Designing a minibinder against UPF0102 protein A2257_02210

The site on UPF0102 protein A2257_02210, from the Patescibacteria group, mixes greasy and charged chemistry. A helix presents phenylalanine, methionine and leucine among lysines, arginines and glutamates, next to a strand with free backbone hydrogen-bonding groups. A binder has to cover the nonpolar surface without stranding the charges around it. Every structure and binding outcome here comes from prediction, with nothing measured.

Target sequence: MSDERQKLGRFGEMLACEYLVRHGYKIIDKNYRTRGGEIDIIAQKDETIVFVEVKTRKSGNFGAPEEAIDERKQVKICQTVECYLQSNNLLDREFRLDSIAIVLDVSGKKAKVRHKKDIYIDNY

Starting binder, 93 residues: DDDDLRELYKSLYKLFKKNIKLAKKKGIDTSPFDDLEEIFEEHDDEDLSRDELFKYIIKLIFFLFFLFLDFDPDLDDLDFDDWSVEYDDDDDE

Predicted complex (target, then binder):
């Protein structure tokens, strides 16, 4: 169960990177980690640094609905974003937080990729 | 940008080669993938068009997905050209 979730997550991150490159993003870093959190993908579009959270699930095997990013995760993401910006001297740079949701339908031999730009996080 | 796309292709191909090697160590029969491996080895990334790069990237991603999940499919029935990706990007940026 947990091993399958990790493997599905790796698949989703690869597909999210393909999506981002296809749409003109430059991939800066993947799986950026701090003690307080992690960011799945860090990309750039024009002058903007784009932090991307990737969520991936299978529709046929899990049955679970798509989940929003919970408040605890949002706090950890914001802390990690601040750490990245400070560590790279980018605090004056334009940035945003995006999510990419991927639903894999094995029986239908397809994946659906949904990109939500500029997801709002209170207190950020 | 074609440079970023070629880098993605190279990284996925490197991961593909690593996983084929691991599968052989586990005793998995990788001979059904010989044609795919040969295709990727014969193409220099400099010779591939943008459309070809995306096509091969998608194939690599789905191949890696099956290896990652330990899927036990009939490999002769795996035609990755039948797999598709739907993007919810109904407008240009």
């Amino acid at each position: 169960m947990s091993d399958e979730r990790q493997k599905l997550g790796r698949f989703g991150e690869m597909l999210a990177c393909e999506y981002l490159v296809r749409h003109g993003y430059k991939i800066i870093d993947k799986n950026y980690r701090t003690r307080g959190g992690e960011i799945d993908i860090i990309a750039q579009k024009d002058e903007t640094i784009v932090f991307v959270e990737v969520k991936t699930r299978k529709s046929g095997n899990f049955g679970a609905p798509e989940e929003a990013i919970d408040e605890r995760k949002q706090v950890k993401i914001c802390q990690t974003v601040e750490c990245y910006l400070q560590s790279n001297n980018l605090l004056d740079r334009e940035f945003r937080l995006d999510s990419i949701a991927i639903v894999l339908d094995v029986s239908g031999k397809k994946a659906k990729v949904r990109h939500k730009k500029d997801i709002y996080i209170d207190n950020y | 940008d074609d440079d970023d796309l070629r880098e993605l292709y190279k990284s996925l191909y490197k991961l593909f080669k690593k996983n084929i090697k691991l599968a052989k160590k586990k005793g998995i029969d990788t001979s059904p993938f010989d044609d795919l491996e040969e295709i990727f080895e014969e193409h220099d990334d400099e010779d591939l068009s943008r459309d070809e790069l995306f096509k091969y990237i998608i194939k690599l991603i789905f191949f890696l997905f099956f290896l990652f999940l330990d899927f036990d499919p009939d490999l002769d029935d795996l035609d990755f050209d039948d797999w598709s990706v739907e993007y919810d990007d109904d407008d240009d940026e």

The binder lays its third helix, backed by its first, against the target helix and pairs its C-terminal strand with the target strand. Each variant is compared with the parent, the best design so far. Replaced residues always belong to the binder, and the partners they touch belong to the target.

Variant 1. Ile61→Leu + Glu93→Gln. Ile61, in the third helix, packs against Phe11, Met14, Leu15 and Glu18, while the terminal Glu93 only grazes Lys117. The modelled interaction gets weaker, and the starting design remains the parent. No reliable pose emerges. The more enclosed position is the likelier cause, since leucine branches differently from isoleucine, but the lost charge may contribute.

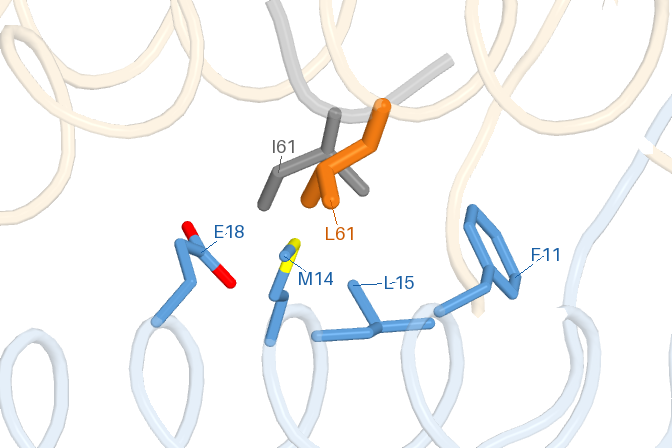
Ile61→Leu beside target Phe11, Met14, Leu15 and Glu18, with the old side chain gray, the new one orange and target residues blue. In every panel, a dashed line is a polar contact in that particular model; the discussion ignores those that don't recur across predictions.

Variant 2. Phe65→His + Phe68→Tyr. In the third helix, Phe65 contacts Leu8, Phe11 and Leu104; Phe68 lies against Lys7, Arg10 and Met14 and makes a backbone hydrogen bond to Lys7. The pair gives a much weaker modelled interaction and is dropped. The binder's placement becomes uncertain, plausibly because polar histidine suits the greasy surroundings of position 65 poorly.

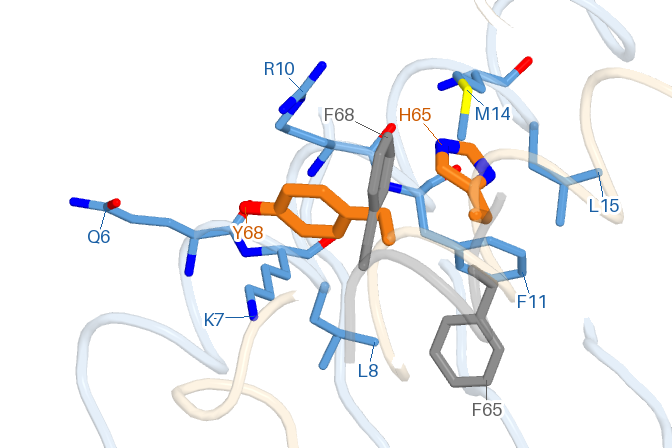
Phe65→His + Phe68→Tyr laid onto the earlier design's pose, near target Lys7, Leu8, Arg10, Phe11 and Met14.

Variant 3. Leu64→Phe + Tyr87→Phe. Helical Leu64 rests on Met14. Tyr87, on the strand, hydrogen-bonds to Glu18 and Arg22 and packs against Tyr19, Arg22 and Val113. The modelled interaction weakens sharply, so the parent stays. No convincing complex is predicted. Phenylalanine lacks the hydroxyl for those hydrogen bonds, and a ring at 64 may also crowd Met14.

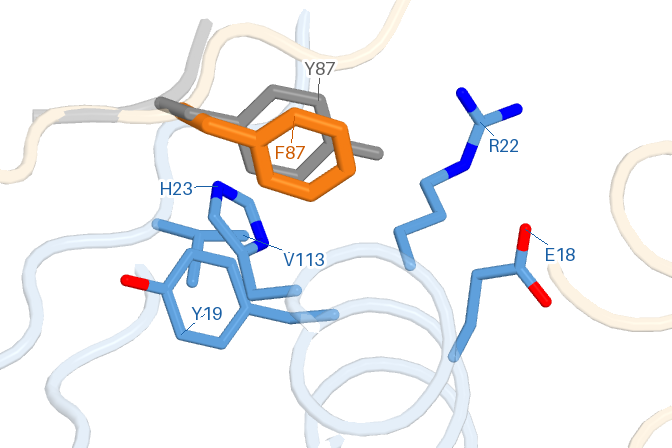
Tyr87→Phe with target Glu18, Tyr19, Arg22, His23 and Val113.

Variant 4. Leu8→Pro + Leu69→Phe. The binder's Leu8, in the first helix, touches Glu18 and Val21; Leu69, in the third, touches Glu4 and Lys7. A weaker modelled interaction rules this variant out. Its pose is unresolved. Proline cannot donate a backbone hydrogen bond and may disrupt the first helix, though the bulkier residue at 69 could share the blame.

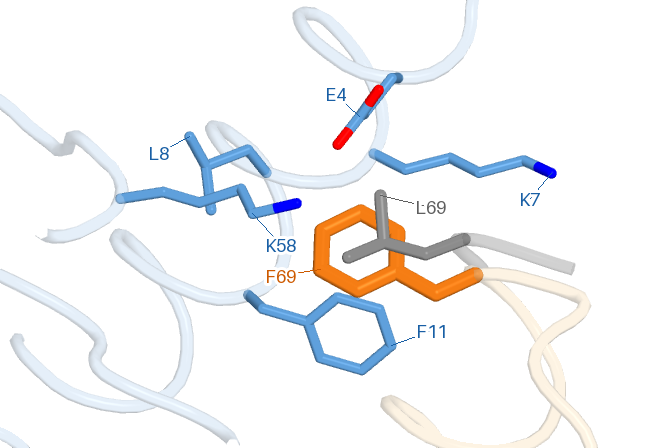
Leu69→Phe near target Glu4, Lys7, Leu8 and Phe11.

Variant 5. Leu69→Met + Asp89→Ser. Leu69 sits against Glu4 and Lys7, and Asp89, on the strand, hydrogen-bonds to His23. The modelled interaction gets stronger, and both replacements enter the parent. Met69 keeps the same partners, while Ser89 has no lasting contact. Flexible methionine may fit better along these long charged side chains, but the contacts do not explain the gain.

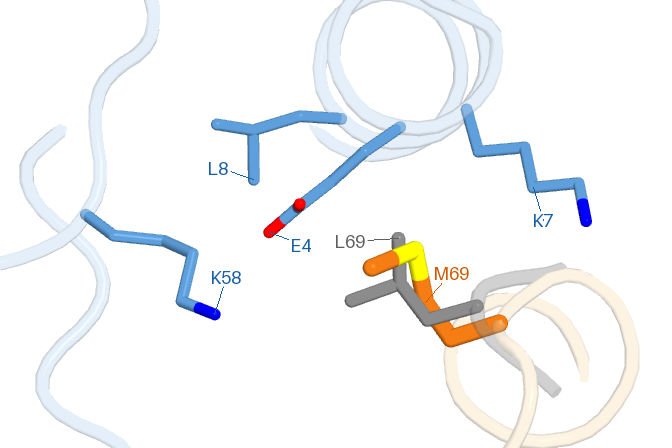
Leu69→Met near target Glu4, Lys7 and Leu8.

Variant 6. Ile57→Arg + Phe62→His. Both lie in the third helix, Ile57 against Glu18 and Phe62 against Phe11. The result is a far weaker modelled interaction, and neither is kept. The prediction settles on no dependable arrangement. Although arginine could in principle pair with Glu18, both replacements put polar groups into what is probably a nonpolar packing layer.

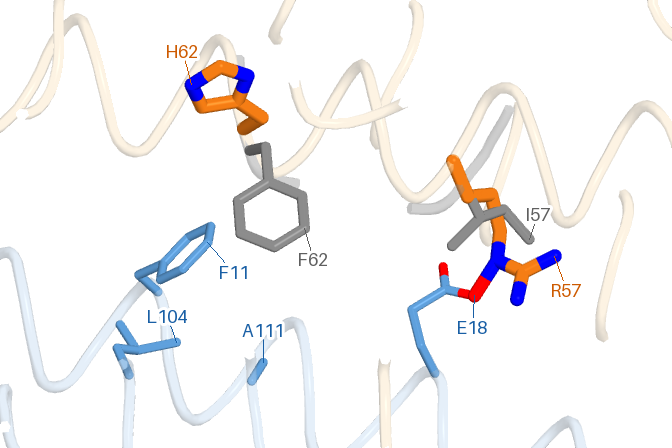
Ile57→Arg + Phe62→His with target Phe11, Glu18, Leu104 and Ala111.

Variant 7. Met69→Ile + Tyr87→Lys. Met69 contacts Glu4 and Lys7, and Tyr87 bridges Glu18 and Arg22 while touching Tyr19 and Val113. The modelled interaction becomes much weaker, leaving the parent in place. No trustworthy pose remains. Lysine removes the ring and hydroxyl and brings positive charge near Arg22. Together with variant 3, this suggests a need for tyrosine, though neither tests it alone.

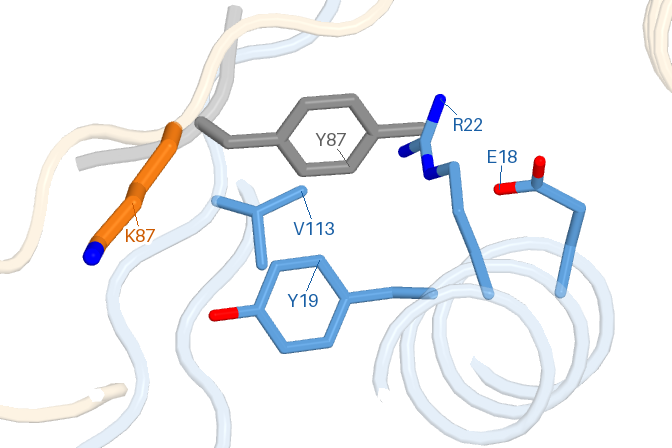
Tyr87→Lys with target Glu18, Tyr19, Arg22 and Val113.

Variant 8. Phe62→Met + Val85→Lys. Phe62 meets Phe11, and Val85 points from the strand toward Leu15. This combination greatly weakens the modelled interaction and is discarded. The binder cannot be placed with confidence. Burying lysine against Leu15 would be costly, and methionine gives up the ring contact with Phe11.

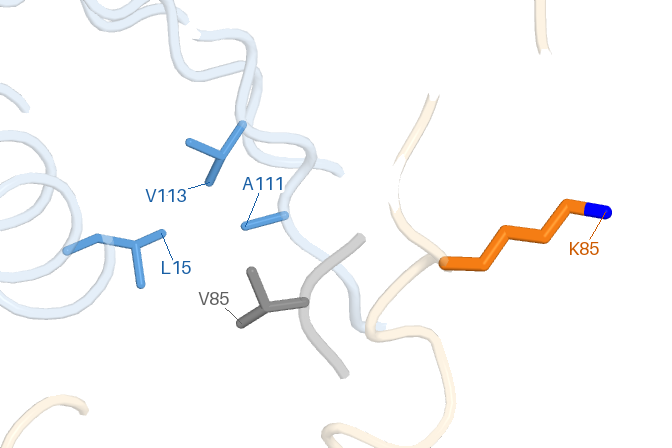
Val85→Lys laid onto the earlier design's pose, near target Leu15, Ala111 and Val113.

Variant 9. Leu12→Gln + Phe65→Ser. Leu12 reaches from the first helix to Met14; Phe65 covers Leu8, Phe11 and Leu104 on the target. The modelled interaction is far weaker, and the parent stands. The binding mode is uncertain. Serine probably leaves a cavity where the ring sat, while glutamine makes the cover over Met14 more polar.

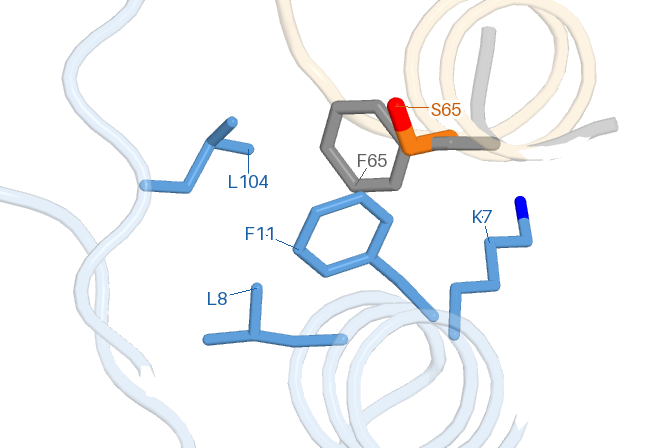
Phe65→Ser among target Lys7, Leu8, Phe11 and Leu104.

Variant 10. Ile61→Ala + Phe65→Leu. One helical turn apart, these residues share Phe11; Ile61 also touches Met14, Leu15 and Glu18, and Phe65 touches Leu8 and Leu104. Again the modelled interaction gets much weaker, and the pair is rejected. No firm pose is found. Both new residues are nonpolar but smaller, suggesting that this patch needs volume and shape as well as hydrophobicity.

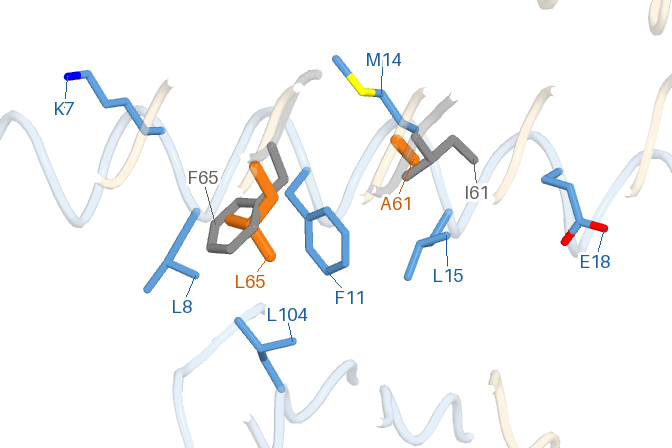
Ile61→Ala + Phe65→Leu around target Leu8, Phe11, Met14, Leu15 and Leu104.

Variant 11. Leu64→Ile + Asp81→Glu. Leu64 packs against Met14, whereas Asp81, in the loop before the strand, has no persistent partner. With a stronger modelled interaction, this becomes the parent. Ile64 still touches Met14, and Glu81 remains unengaged. Isoleucine may fit the methionine more closely, but unchanged contacts leave the cause open.

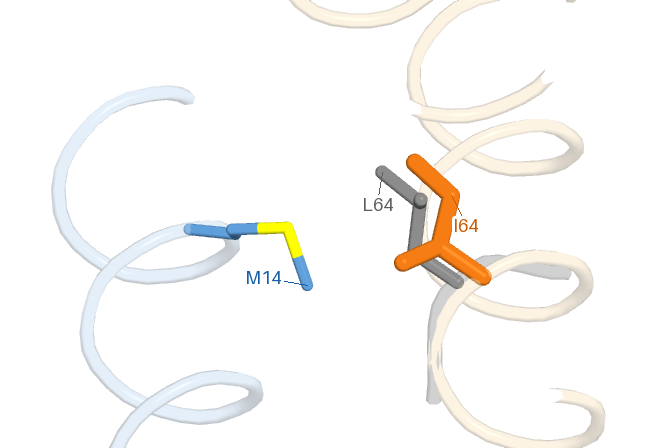
Leu64→Ile against target Met14.

Variant 12. Leu5→Ala + Phe68→Asp. Leu5, in the first helix, contacts Val21. Phe68 lies along Lys7 and Arg10, with a backbone hydrogen bond to Lys7. The modelled interaction strengthens, and both replacements are carried forward. Ala5 hardly reaches Val21, but Asp68 keeps the Lys7 contacts and forms a salt bridge with Arg10. Matching this basic edge with an acid is the likely benefit, although it is not tested separately.

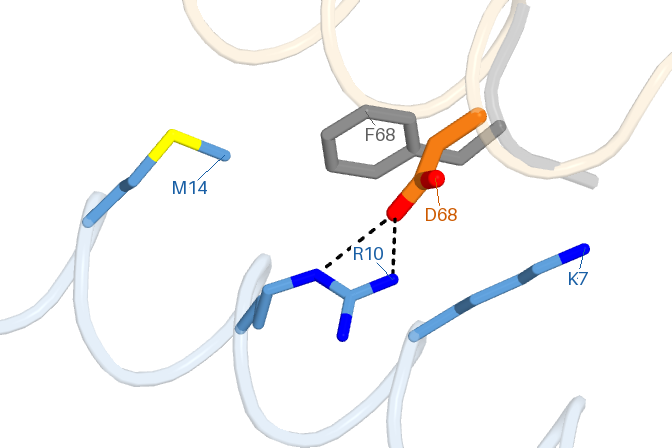
Phe68→Asp with target Lys7, Arg10 and Met14.

Variant 13. Ser11→Glu + Asp91→Glu. Ser11, in the first helix, has no regular partner; Asp91, in the tail, forms a salt bridge with Lys117. The modelled interaction is about the same, so the parent is retained. Glu11 pairs with Lys30, but Glu91 only brushes Lys117, and the binder's Glu93 loses its own bridge to that lysine. The gain and losses may offset each other.

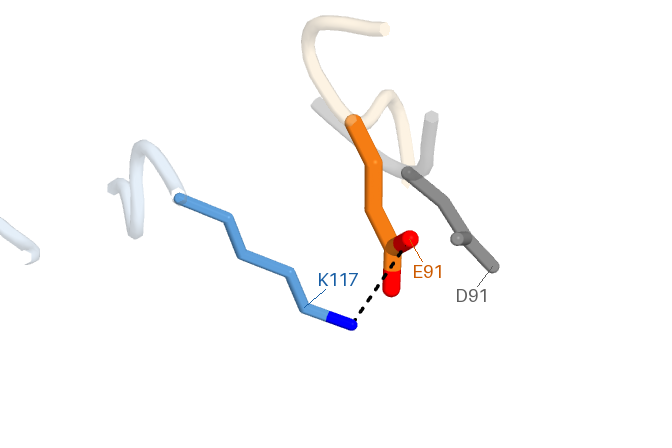
Asp91→Glu near target Lys117.

Variant 14. Lys14→Arg + Ile58→Val. Lys14, in the first helix, makes no consistent contact, and Ile58, in the third, packs against Glu18. Little changes in the modelled interaction, and the variant is set aside. Arg14 finds no partner, Val58 still reaches Glu18, and the bridge from binder Glu93 to Lys117 disappears. Position 58 apparently can spare one carbon.

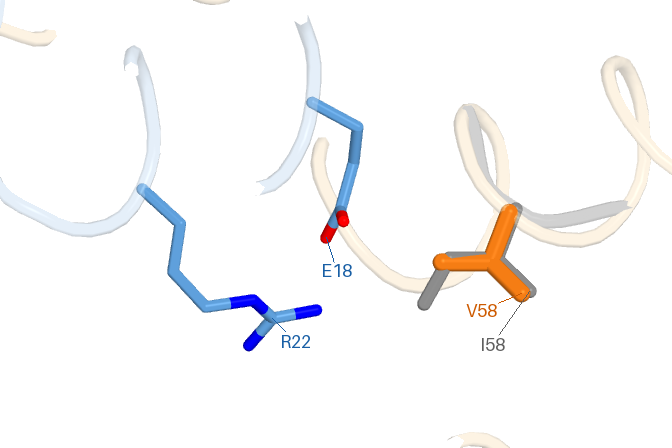
Ile58→Val near target Glu18 and Arg22.

Variant 15. Asn19→Ala + Trp83→Leu. Asn19, in the first helix, has no stable contact. Trp83, just before the strand, spans Leu104, Val106 and Lys109. The modelled interaction gets far weaker, and the parent is kept. Ala19 stays uninvolved and Leu83 retains only Lys109. The binder's Asp82 loses its salt bridge to Lys109, while its Asp91 gains packing against Lys117. Leucine is probably too small to cover the patch beneath the indole ring.

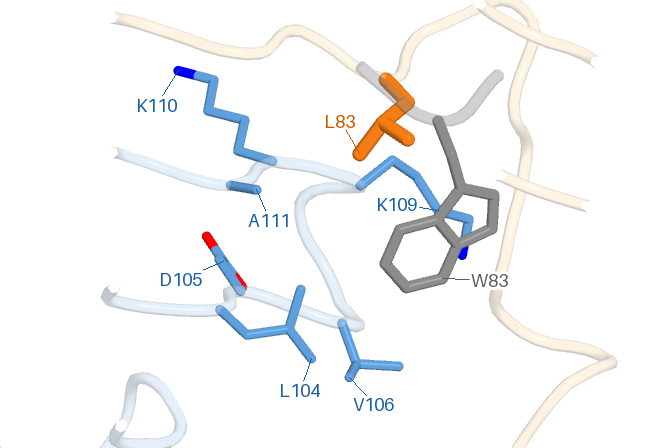
Trp83→Leu with target Leu104, Val106 and Lys109.

Variant 16. Phe62→Trp + Glu93→Asp. Phe62 touches Phe11, and Glu93 pairs with Lys117. The modelled interaction holds roughly steady, and neither replacement is adopted. Trp62 extends to Leu104, Lys110 and Ala111 while keeping Phe11; the shorter Asp93 loses contact. There appears to be room for a larger aromatic ring, with no net gain in this pairing.

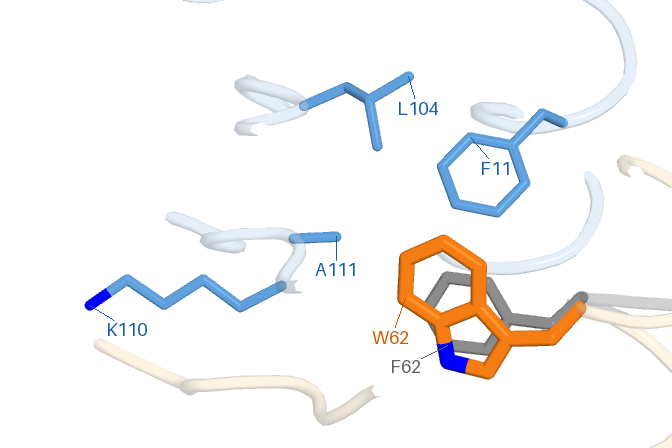
Phe62→Trp with target Phe11, Leu104, Lys110 and Ala111.

Variant 17. Ala5→Ser + Ile64→Met. Ala5 lightly touches Val21, and Ile64 rests on Met14. These replacements make the modelled interaction much weaker and are not kept. The predicted placement is unreliable. Position 64 may prefer a compact branched side chain, or serine may destabilize the first helix; the earlier contacts do not account for so large a loss.

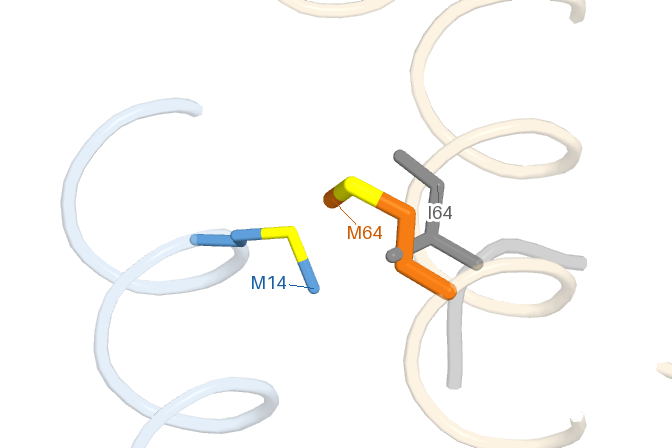
Ile64→Met laid onto the earlier design's pose, beside target Met14.

Variant 18. Glu86→Asp + Glu93→Leu. On the strand, Glu86 packs against Lys110 and Lys112, forms a salt bridge with Lys110 and makes backbone hydrogen bonds with Ala111 and Val113. Glu93 pairs with Lys117. The modelled interaction is essentially unchanged, as is the parent. Asp86 loses the packing but keeps the bridge and backbone bonds, and Leu93 has no steady partner. Side-chain length at 86 and the terminal charge both seem secondary.

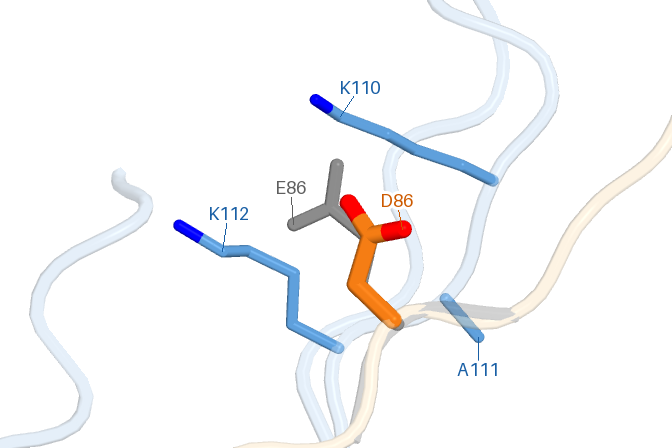
Glu86→Asp with target Lys110, Ala111 and Lys112.

Variant 19. Ala5→Ile + Ser84→Ala. Ala5 skims Val21, and Ser84 pairs its backbone with Lys109 and Ala111. No clear change in the modelled interaction follows, so the parent stays. Ile5 restores packing against Val21, and Ala84 preserves both hydrogen bonds, as expected for bonds that need no side chain.

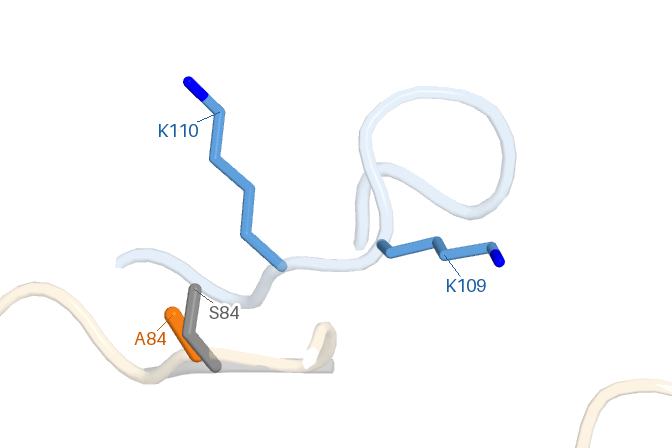
Ser84→Ala near target Lys109 and Lys110.

The best design overall is variant 12, which carries Leu5→Ala + Leu64→Ile + Phe68→Asp + Leu69→Met + Asp81→Glu + Asp89→Ser. Its modelled interaction is far stronger than the starting design's, and its interface is predicted with confidence.

Final sequence: DDDDARELYKSLYKLFKKNIKLAKKKGIDTSPFDDLEEIFEEHDDEDLSRDELFKYIIKLIFFIFFLDMDFDPDLDDLDFEDWSVEYDSDDDE

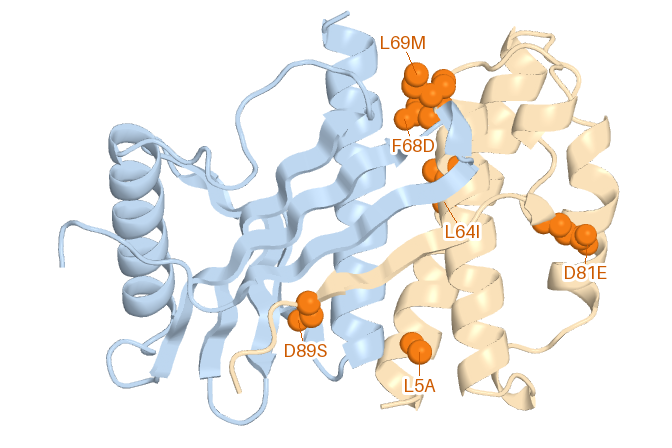
The final complex, with the target pale blue, the binder pale orange and side chains that differ from the start as orange spheres.

The predictions favor a closely fitted nonpolar center, although paired replacements make each assignment an inference. Binder Ile61 and Phe65, flanked by Ile64 and an aromatic residue at 62, cover the target's Phe11, Met14 and Leu15. Binder Trp83 supplies a broad ring over target Leu104 and Val106. Binder residues 84 to 88 pair with the target strand, with nonpolar Val85 facing target Leu15 and Tyr87 offering a ring and hydroxyl to target Glu18 and Arg22.

At the basic edge, the predictions favor an acid at binder position 68, facing target Arg10, with methionine beside it at 69. Positions 58, 84, 86 and 93 tolerate the replacements tried, and position 5 accepts small or large aliphatic residues. They disfavor shrinking or adding polarity to the center, replacing Tyr87 or Trp83, and putting proline in the first helix.